The target is a GST N-terminal domain-containing protein from Panagrolaimus, possibly a single domain of it: MPEYELLYLHLGIRATPIRLMLTYLGIPFKDTTFDRKKEWPLLKPSLPFGHCPVLVIDKTTKIAQTVAIMHFLAKEHGLEPEGNLNQAFAEMFAHQCQDAFMAIRPWIRII

The starting binder was a nanobody (VHH): QVQLQESGGGLVQAGGSLRLSCAASGRGLRVENMAWFRQTPGKEREFVAAIDISTGRTLYADSVKGRLTISRGNAKNTVSLQMNVLKPDDTAVYYCAAVALDNTFYKTYWGQGTQVTVSS

The site comprised a helical stretch, target Pro41 to Ser46, and neighbouring strands and loops bearing Glu5, Leu7, Phe34, Val56, Lys59 and Lys62. The binder's CDR1, CDR2 and framework gathered around the helix, while CDR3 reached across to the strands. Each chain is numbered sequentially, without an antibody scheme, and all mutations are in the binder. Structures and binding outcomes alike are computer predictions, not measurements.

## Trial 1: positions 99 and 104

Val99→Ile and Thr104→Leu, both in CDR3, were predicted to be damaging, and the starting design remained the current lead. Ile99 added target Phe34 to valine's contacts with Leu42 and Leu43, but Leu104 lost the backbone hydrogen bond to target Lys59. Binder Phe37 and Ala50 also left Leu42, suggesting that the extra bulk disturbed the fit.

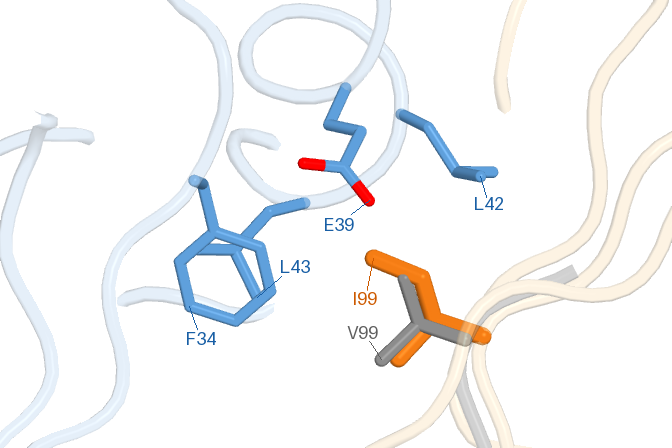
Val99→Ile beside target Phe34, Leu42 and Leu43, with the old side chain gray, the new one orange and target residues blue. Only one of the repeated predictions is pictured each time, with dashes for its possible hydrogen bonds; a bond that most other predictions lack is treated as absent in the text.

## Trial 2: positions 97 and 101

Ala97→Met with Leu101→Pro, in CDR3, gave a large predicted loss, with no reliable model of the complex. Ala97 had grazed target Leu42, and Leu101 had rested against target Lys59. Methionine may have crowded the interface, or proline may have distorted the loop.

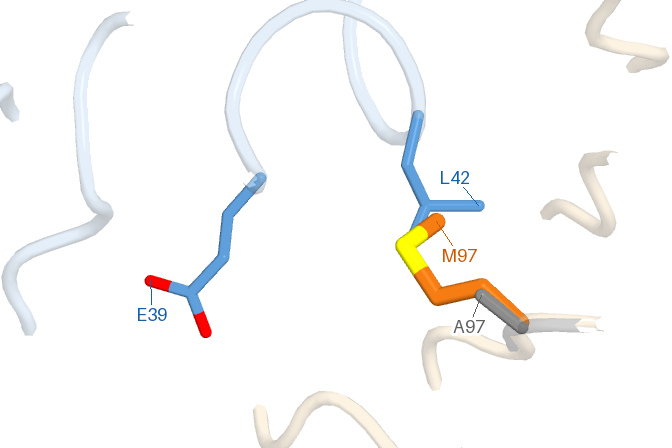
Ala97→Met laid onto the earlier pose, near target Glu39 and Leu42.

## Trial 3: positions 59, 101 and 105

Leu59→Gly in CDR2, with Leu101→Ala and Phe105→Leu in CDR3, scored far below the current lead and could not be placed with confidence. The original side chains had covered target Pro41 and Lys44, Lys59, and Glu3, Glu5 and Lys30, respectively. Shrinking all three probably removed too much nonpolar surface.

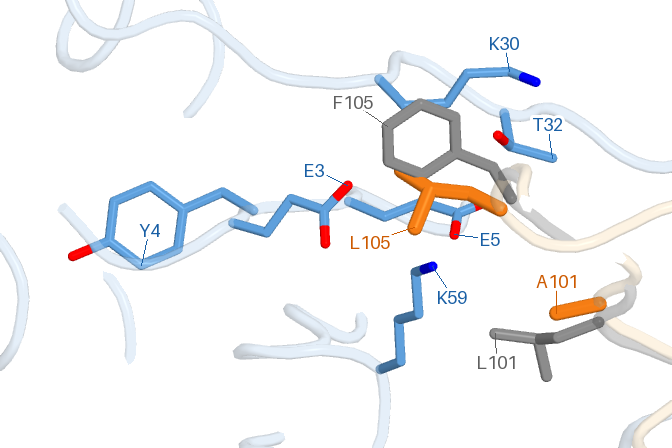
Phe105→Leu and Leu101→Ala near target Glu3, Glu5, Lys30 and Lys59.

## Trial 4: positions 105 and 106

Phe105→Leu and Tyr106→Leu were predicted to be very harmful, leaving the binding mode uncertain. Tyr106 had lain across target Glu5, Leu7 and Val56, hydrogen bonding to Lys62 and, through its backbone, to Glu5. Leucines may be poor substitutes for two flat CDR3 rings against these strands.

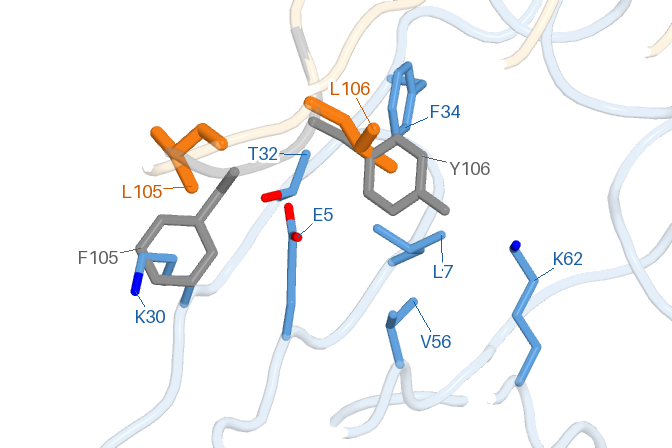
Tyr106→Leu and Phe105→Leu with target Glu5, Leu7, Lys30, Val56 and Lys62.

## Trial 5: positions 33 and 51

For Asn33→Gln in CDR1 and Ile51→Val in CDR2, the predicted loss was large, and no dependable pose emerged. Asn33 had hydrogen bonded to target Ser46 and the backbone of Leu42 and Leu43, whereas Ile51 only brushed Pro45. Glutamine may be too long to sit so near the helix.

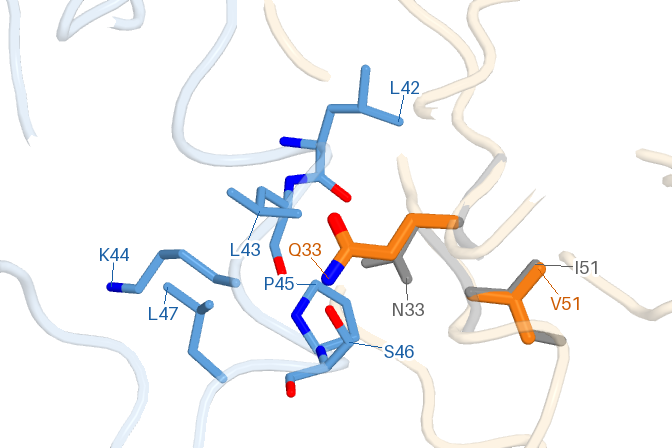
Asn33→Gln and Ile51→Val laid onto the earlier pose, beside target Leu42 to Leu47.

## Trial 6: positions 33 and 51

Asn33→Gly and Ile51→Ala were predicted to be advantageous, and this variant became the current lead. Gly33 gave up asparagine's hydrogen bonds, and Ala51 stayed marginal to target Pro45. Binder Glu32, through its backbone, and Asp52 gained hydrogen bonds to target Ser46, although Phe37 and Ala50 left Leu42. Smaller residues perhaps let the loops settle differently against the helix.

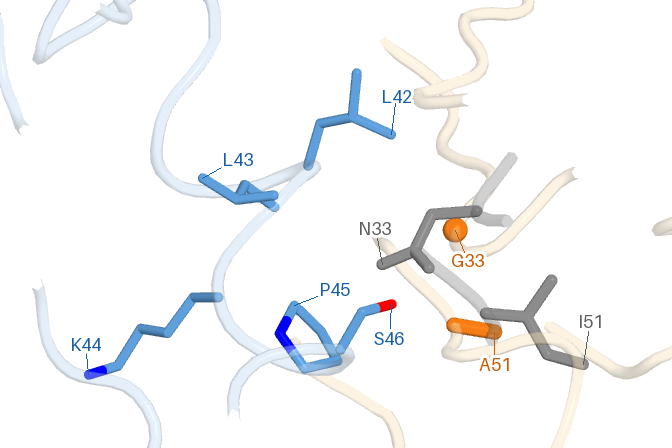
Asn33→Gly and Ile51→Ala beside target Leu42, Pro45 and Ser46.

## Trial 7: positions 35 and 52

Ala35→Pro in CDR1 and Asp52→Glu in CDR2 scored far below the current lead, without a trustworthy pose. Ala35 had touched target Leu42, and Asp52 had met Pro45 and Ser46. Proline could disrupt the binder's backbone hydrogen bonding, while the longer glutamate might not fit against the helix.

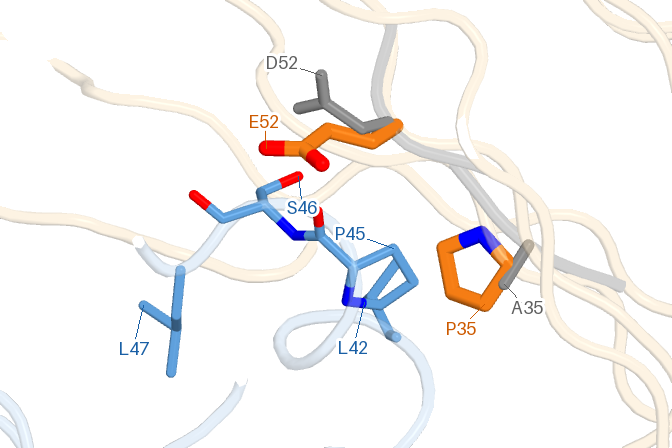
Asp52→Glu and Ala35→Pro laid onto the earlier pose, near target Leu42, Pro45 and Ser46.

## Trial 8: positions 32 and 33

Glu32→Asp and Gly33→Asn, in CDR1, produced a predicted loss. Asp32 kept the salt bridge to target Lys62, and Asn33 hydrogen bonded to Ser46 and the Leu42 backbone. However, binder residues 32 and 52 lost their bonds to Ser46, and Tyr106 its bond to Lys62. Asparagine's contacts may have come at its neighbours' expense.

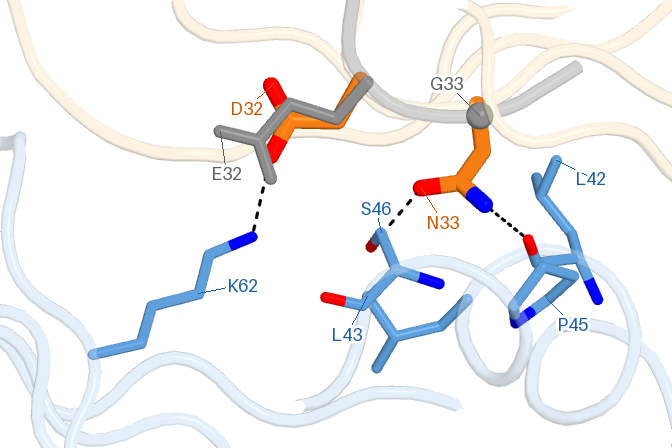
Gly33→Asn and Glu32→Asp with target Leu42, Ser46 and Lys62.

## Trial 9: positions 98 and 99

Ala98→Lys and Val99→Leu, in CDR3, were predicted to be severely damaging. Lys98, like alanine, hardly reached target Leu42, while Leu99 added Phe34. Despite new contacts from binder Arg57, Phe105 lost its contact with target Glu5, and Tyr106 its backbone bond to it. The larger residues may have displaced CDR3 along the strands.

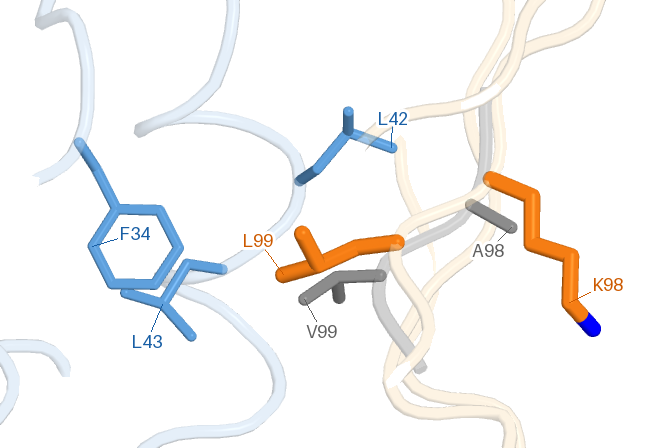
Val99→Leu and Ala98→Lys near target Phe34, Leu42 and Leu43.

## Trial 10: positions 50 and 101

Ala50→Met in CDR2 with Leu101→Gln in CDR3 brought a large predicted loss and no credible placement. Ala50 had contacted target Pro45, and Leu101 target Lys59. Polar glutamine may suit lysine's hydrocarbon stem less well than leucine, though methionine could also have been responsible.

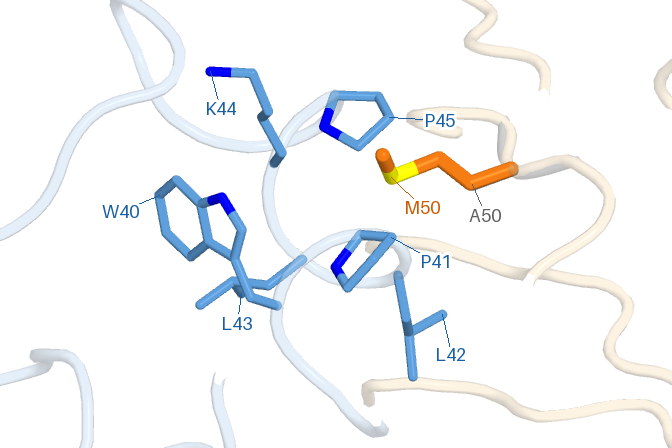
Ala50→Met laid onto the earlier pose, beside target Trp40 to Pro45.

## Trial 11: positions 33 and 105

Gly33→Ser in CDR1 and Phe105→Trp in CDR3 were predicted to be helpful, and both passed into the current lead. Ser33 touched target Leu42 and hydrogen bonded to its backbone, while Trp105 added Glu3 to the contacts with Glu5 and Lys30. Binder Arg57 gained bonds to the backbone of target Pro45 and Leu47, although Tyr106 lost its bond to Lys62. A compact hydrogen bond donor and a broader ring could each have contributed.

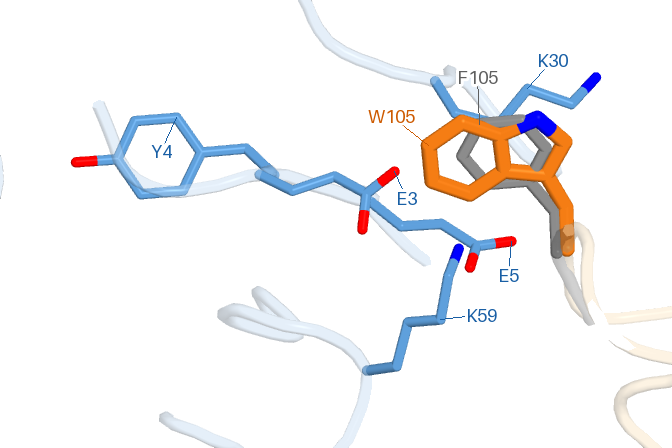
Phe105→Trp against target Glu3, Glu5 and Lys30.

## Trial 12: positions 50 and 97

Ala50→Tyr in CDR2 and Ala97→Gly in CDR3 were predicted to be tolerated, scoring about level with the current lead, which was retained. Tyr50 reached target Ser46 as well as Pro45, and Gly97 remained peripheral. Binder Ser33 lost its hydrogen bond to target Leu42 and Ala35 its contact there, so gains and losses apparently cancelled.

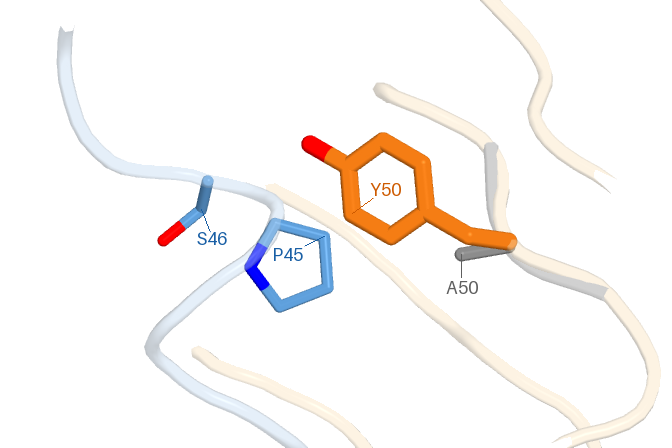
Ala50→Tyr near target Pro45 and Ser46, with the old binder laid onto the new pose.

## Trial 13: positions 32 and 33

Glu32→Leu and Ser33→Gly, in CDR1, scored far below the current lead. Leu32 gained a backbone bond to target Ser46 but could not form the Lys62 salt bridge, and Gly33 lost the bond to Leu42. Since glycine had served in an earlier lead, the missing charge was the likelier cause.

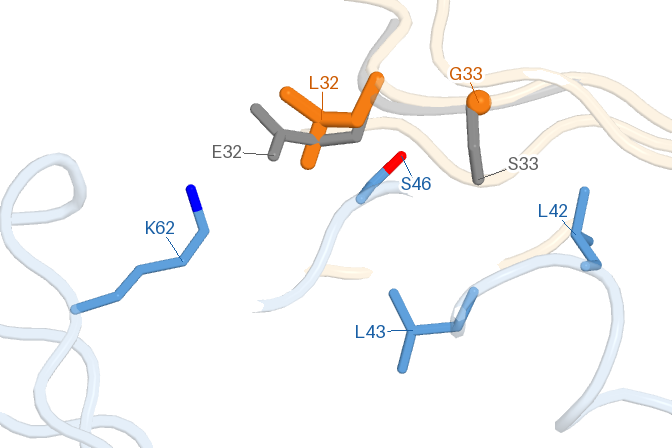
Ser33→Gly and Glu32→Leu beside target Leu42, Ser46 and Lys62.

## Trial 14: positions 99 and 101

Val99→Tyr and Leu101→Arg, in CDR3, were predicted to be very harmful. Each kept its partners, target Phe34, Leu42 and Leu43 for Tyr99 and Lys59 for Arg101, but binder Arg30 and Thr104 lost their hydrogen bonds to Lys59. Bulk at position 99, or a positive charge beside the lysine, may have loosened that attachment.

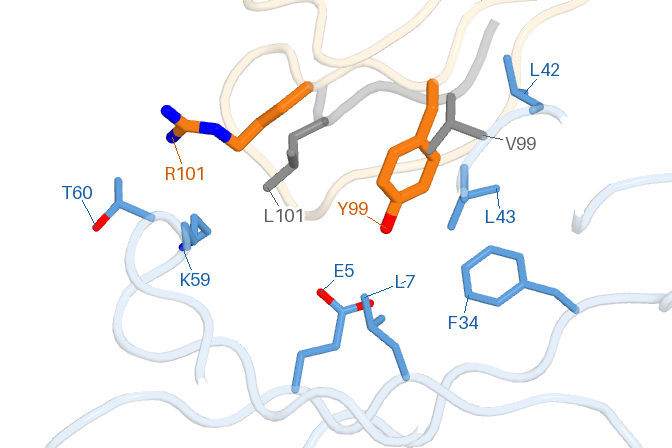
Val99→Tyr and Leu101→Arg with target Phe34, Leu42, Leu43 and Lys59.

## Trial 15: positions 33 and 99

Ser33→Tyr in CDR1 with Val99→Leu in CDR3 gave a large predicted loss, and the complex could not be modelled reliably. Both original residues had contacted target Leu42, so enlarging them together probably overfilled the space around it and sacrificed serine's hydrogen bond.

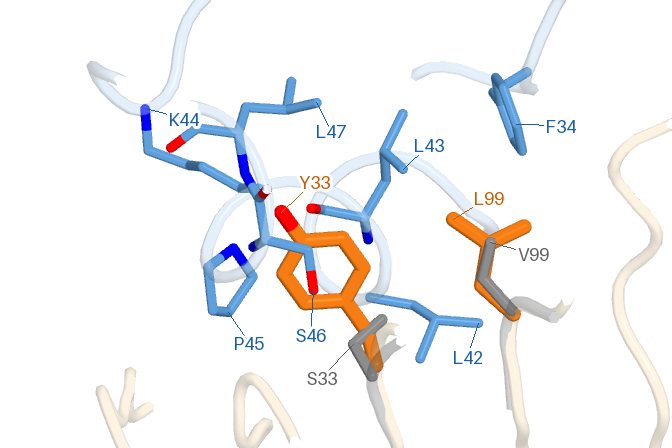
Ser33→Tyr and Val99→Leu laid onto the earlier pose, near target Phe34, Leu42 and Leu43.

## Trial 16: positions 59 and 99

Leu59→Arg in CDR2 and Val99→Ile in CDR3 scored below the current lead. Arg59 lost target Pro41 and retained only the like-charged Lys44, while Ile99 reached nothing beyond valine's partners. Binder Arg57 also lost its bond to target Leu47. Leucine's nonpolar surface may suit the proline better.

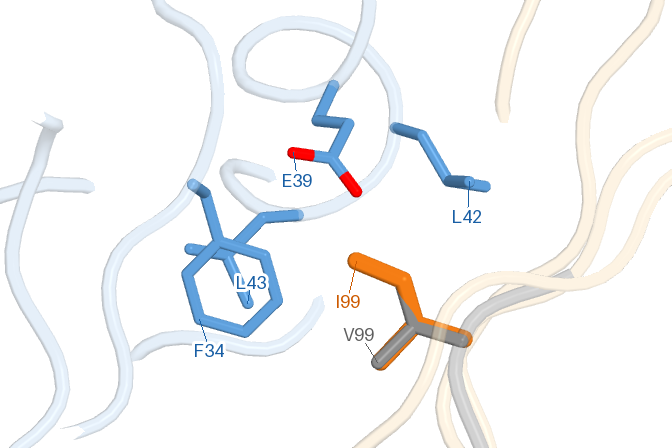
Val99→Ile beside target Phe34, Leu42 and Leu43.

## Trial 17: positions 50 and 106

Ala50→Ile in CDR2 and Tyr106→Phe in CDR3 were predicted to be highly damaging. Ile50 added target Leu42, but binder Ala35 lost that residue and Asp52 lost Pro45. Phe106 held target Glu5 and Val56 but no longer reached Leu7. Tyrosine having been tolerated at position 50, isoleucine's branching or the missing hydroxyl at 106 seemed likelier causes than size alone.

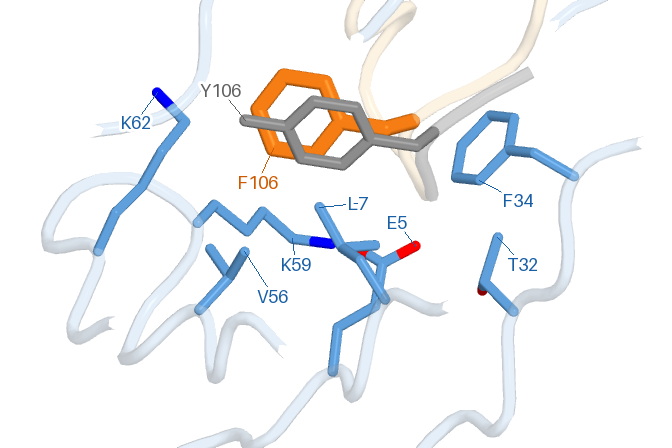
Tyr106→Phe with target Glu5, Leu7, Val56 and Lys62.

## Trial 18: positions 32, 52 and 103

Glu32→Asp in CDR1, Asp52→Ala in CDR2 and Asn103→Gly in CDR3 gave a predicted gain and entered the current lead. Asp32 kept the salt bridge to target Lys62, Ala52 still met Pro45 and Ser46, and Gly103 stayed marginal to Lys59. These unchanged contacts did not explain the gain, though alanine may have avoided the cost of burying a charge.

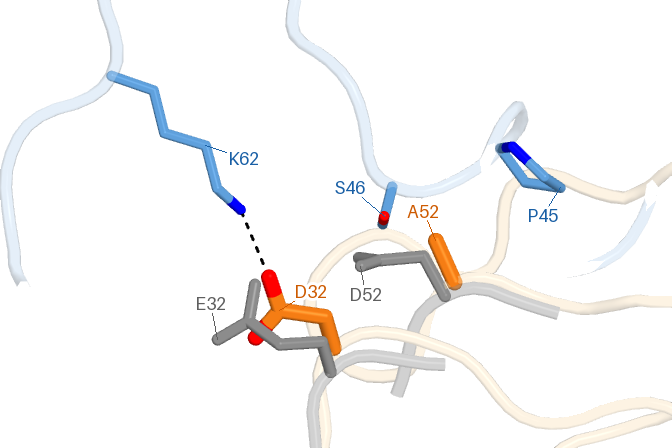
Asp52→Ala and Glu32→Asp near target Pro45, Ser46 and Lys62.

## Trial 19: positions 33 and 105

Ser33→Asn in CDR1 and Trp105→Phe in CDR3, both reversions, scored far below the current lead. Asn33 added contacts with target Leu43 and Ser46, including a hydrogen bond to the latter, but Phe105 lost Glu3. The backbone bond to target Lys59 moved from binder Thr104 to Gly103. As in trial 8, asparagine's extra contacts came with no predicted benefit.

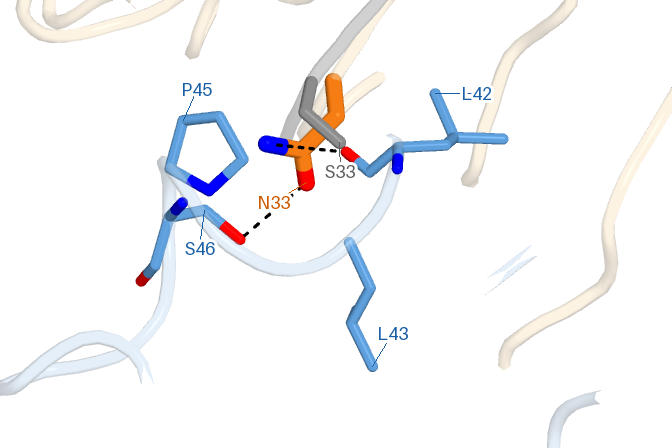
Ser33→Asn beside target Leu42, Leu43, Pro45 and Ser46.

## The final design and the target's preferences

The best design was that of trial 18: QVQLQESGGGLVQAGGSLRLSCAASGRGLRVDSMAWFRQTPGKEREFVAAAAISTGRTLYADSVKGRLTISRGNAKNTVSLQMNVLKPDDTAVYYCAAVALDGTWYKTYWGQGTQVTVSS

It carried Glu32→Asp, Asn33→Ser, Ile51→Ala, Asp52→Ala, Asn103→Gly and Phe105→Trp, and scored far above the start, with a confidently predicted interface.

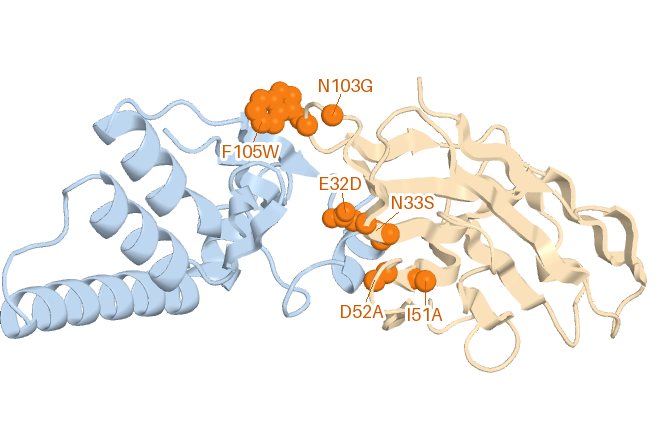
The whole final complex, with the target pale blue, the binder pale orange and side chains that differ from the start as orange spheres.

No mutation was tested alone, so individual preferences remain inferences. Against the target helix, the predictions favored compact binder residues: serine at 33 to bond with the Leu42 backbone, alanine at 35 and 52, and valine at 99 against Phe34 and Leu42. Binder Phe37, Phe47 and Leu59 supplied nonpolar cover, and Arg57 bonded to the target backbone. Position 50 accepted alanine or, alongside Gly97, tyrosine.

Elsewhere, the predictions favored an acid at 32 for target Lys62, tryptophan at 105 over Glu3, Glu5 and Lys30, and tyrosine at 106 over Glu5, Leu7 and Val56. Target Lys59 was held by binder Leu101 and by hydrogen bonds from Arg30 and Thor104's backbone, while Thr108 bonded to target Glu39. The changes to avoid, on these predictions, were enlarging residue 99, exceeding serine's size at 33, replacing Leu59, Leu101 or Tyr106, and removing the charge at 32 or the aromatic ring at 105.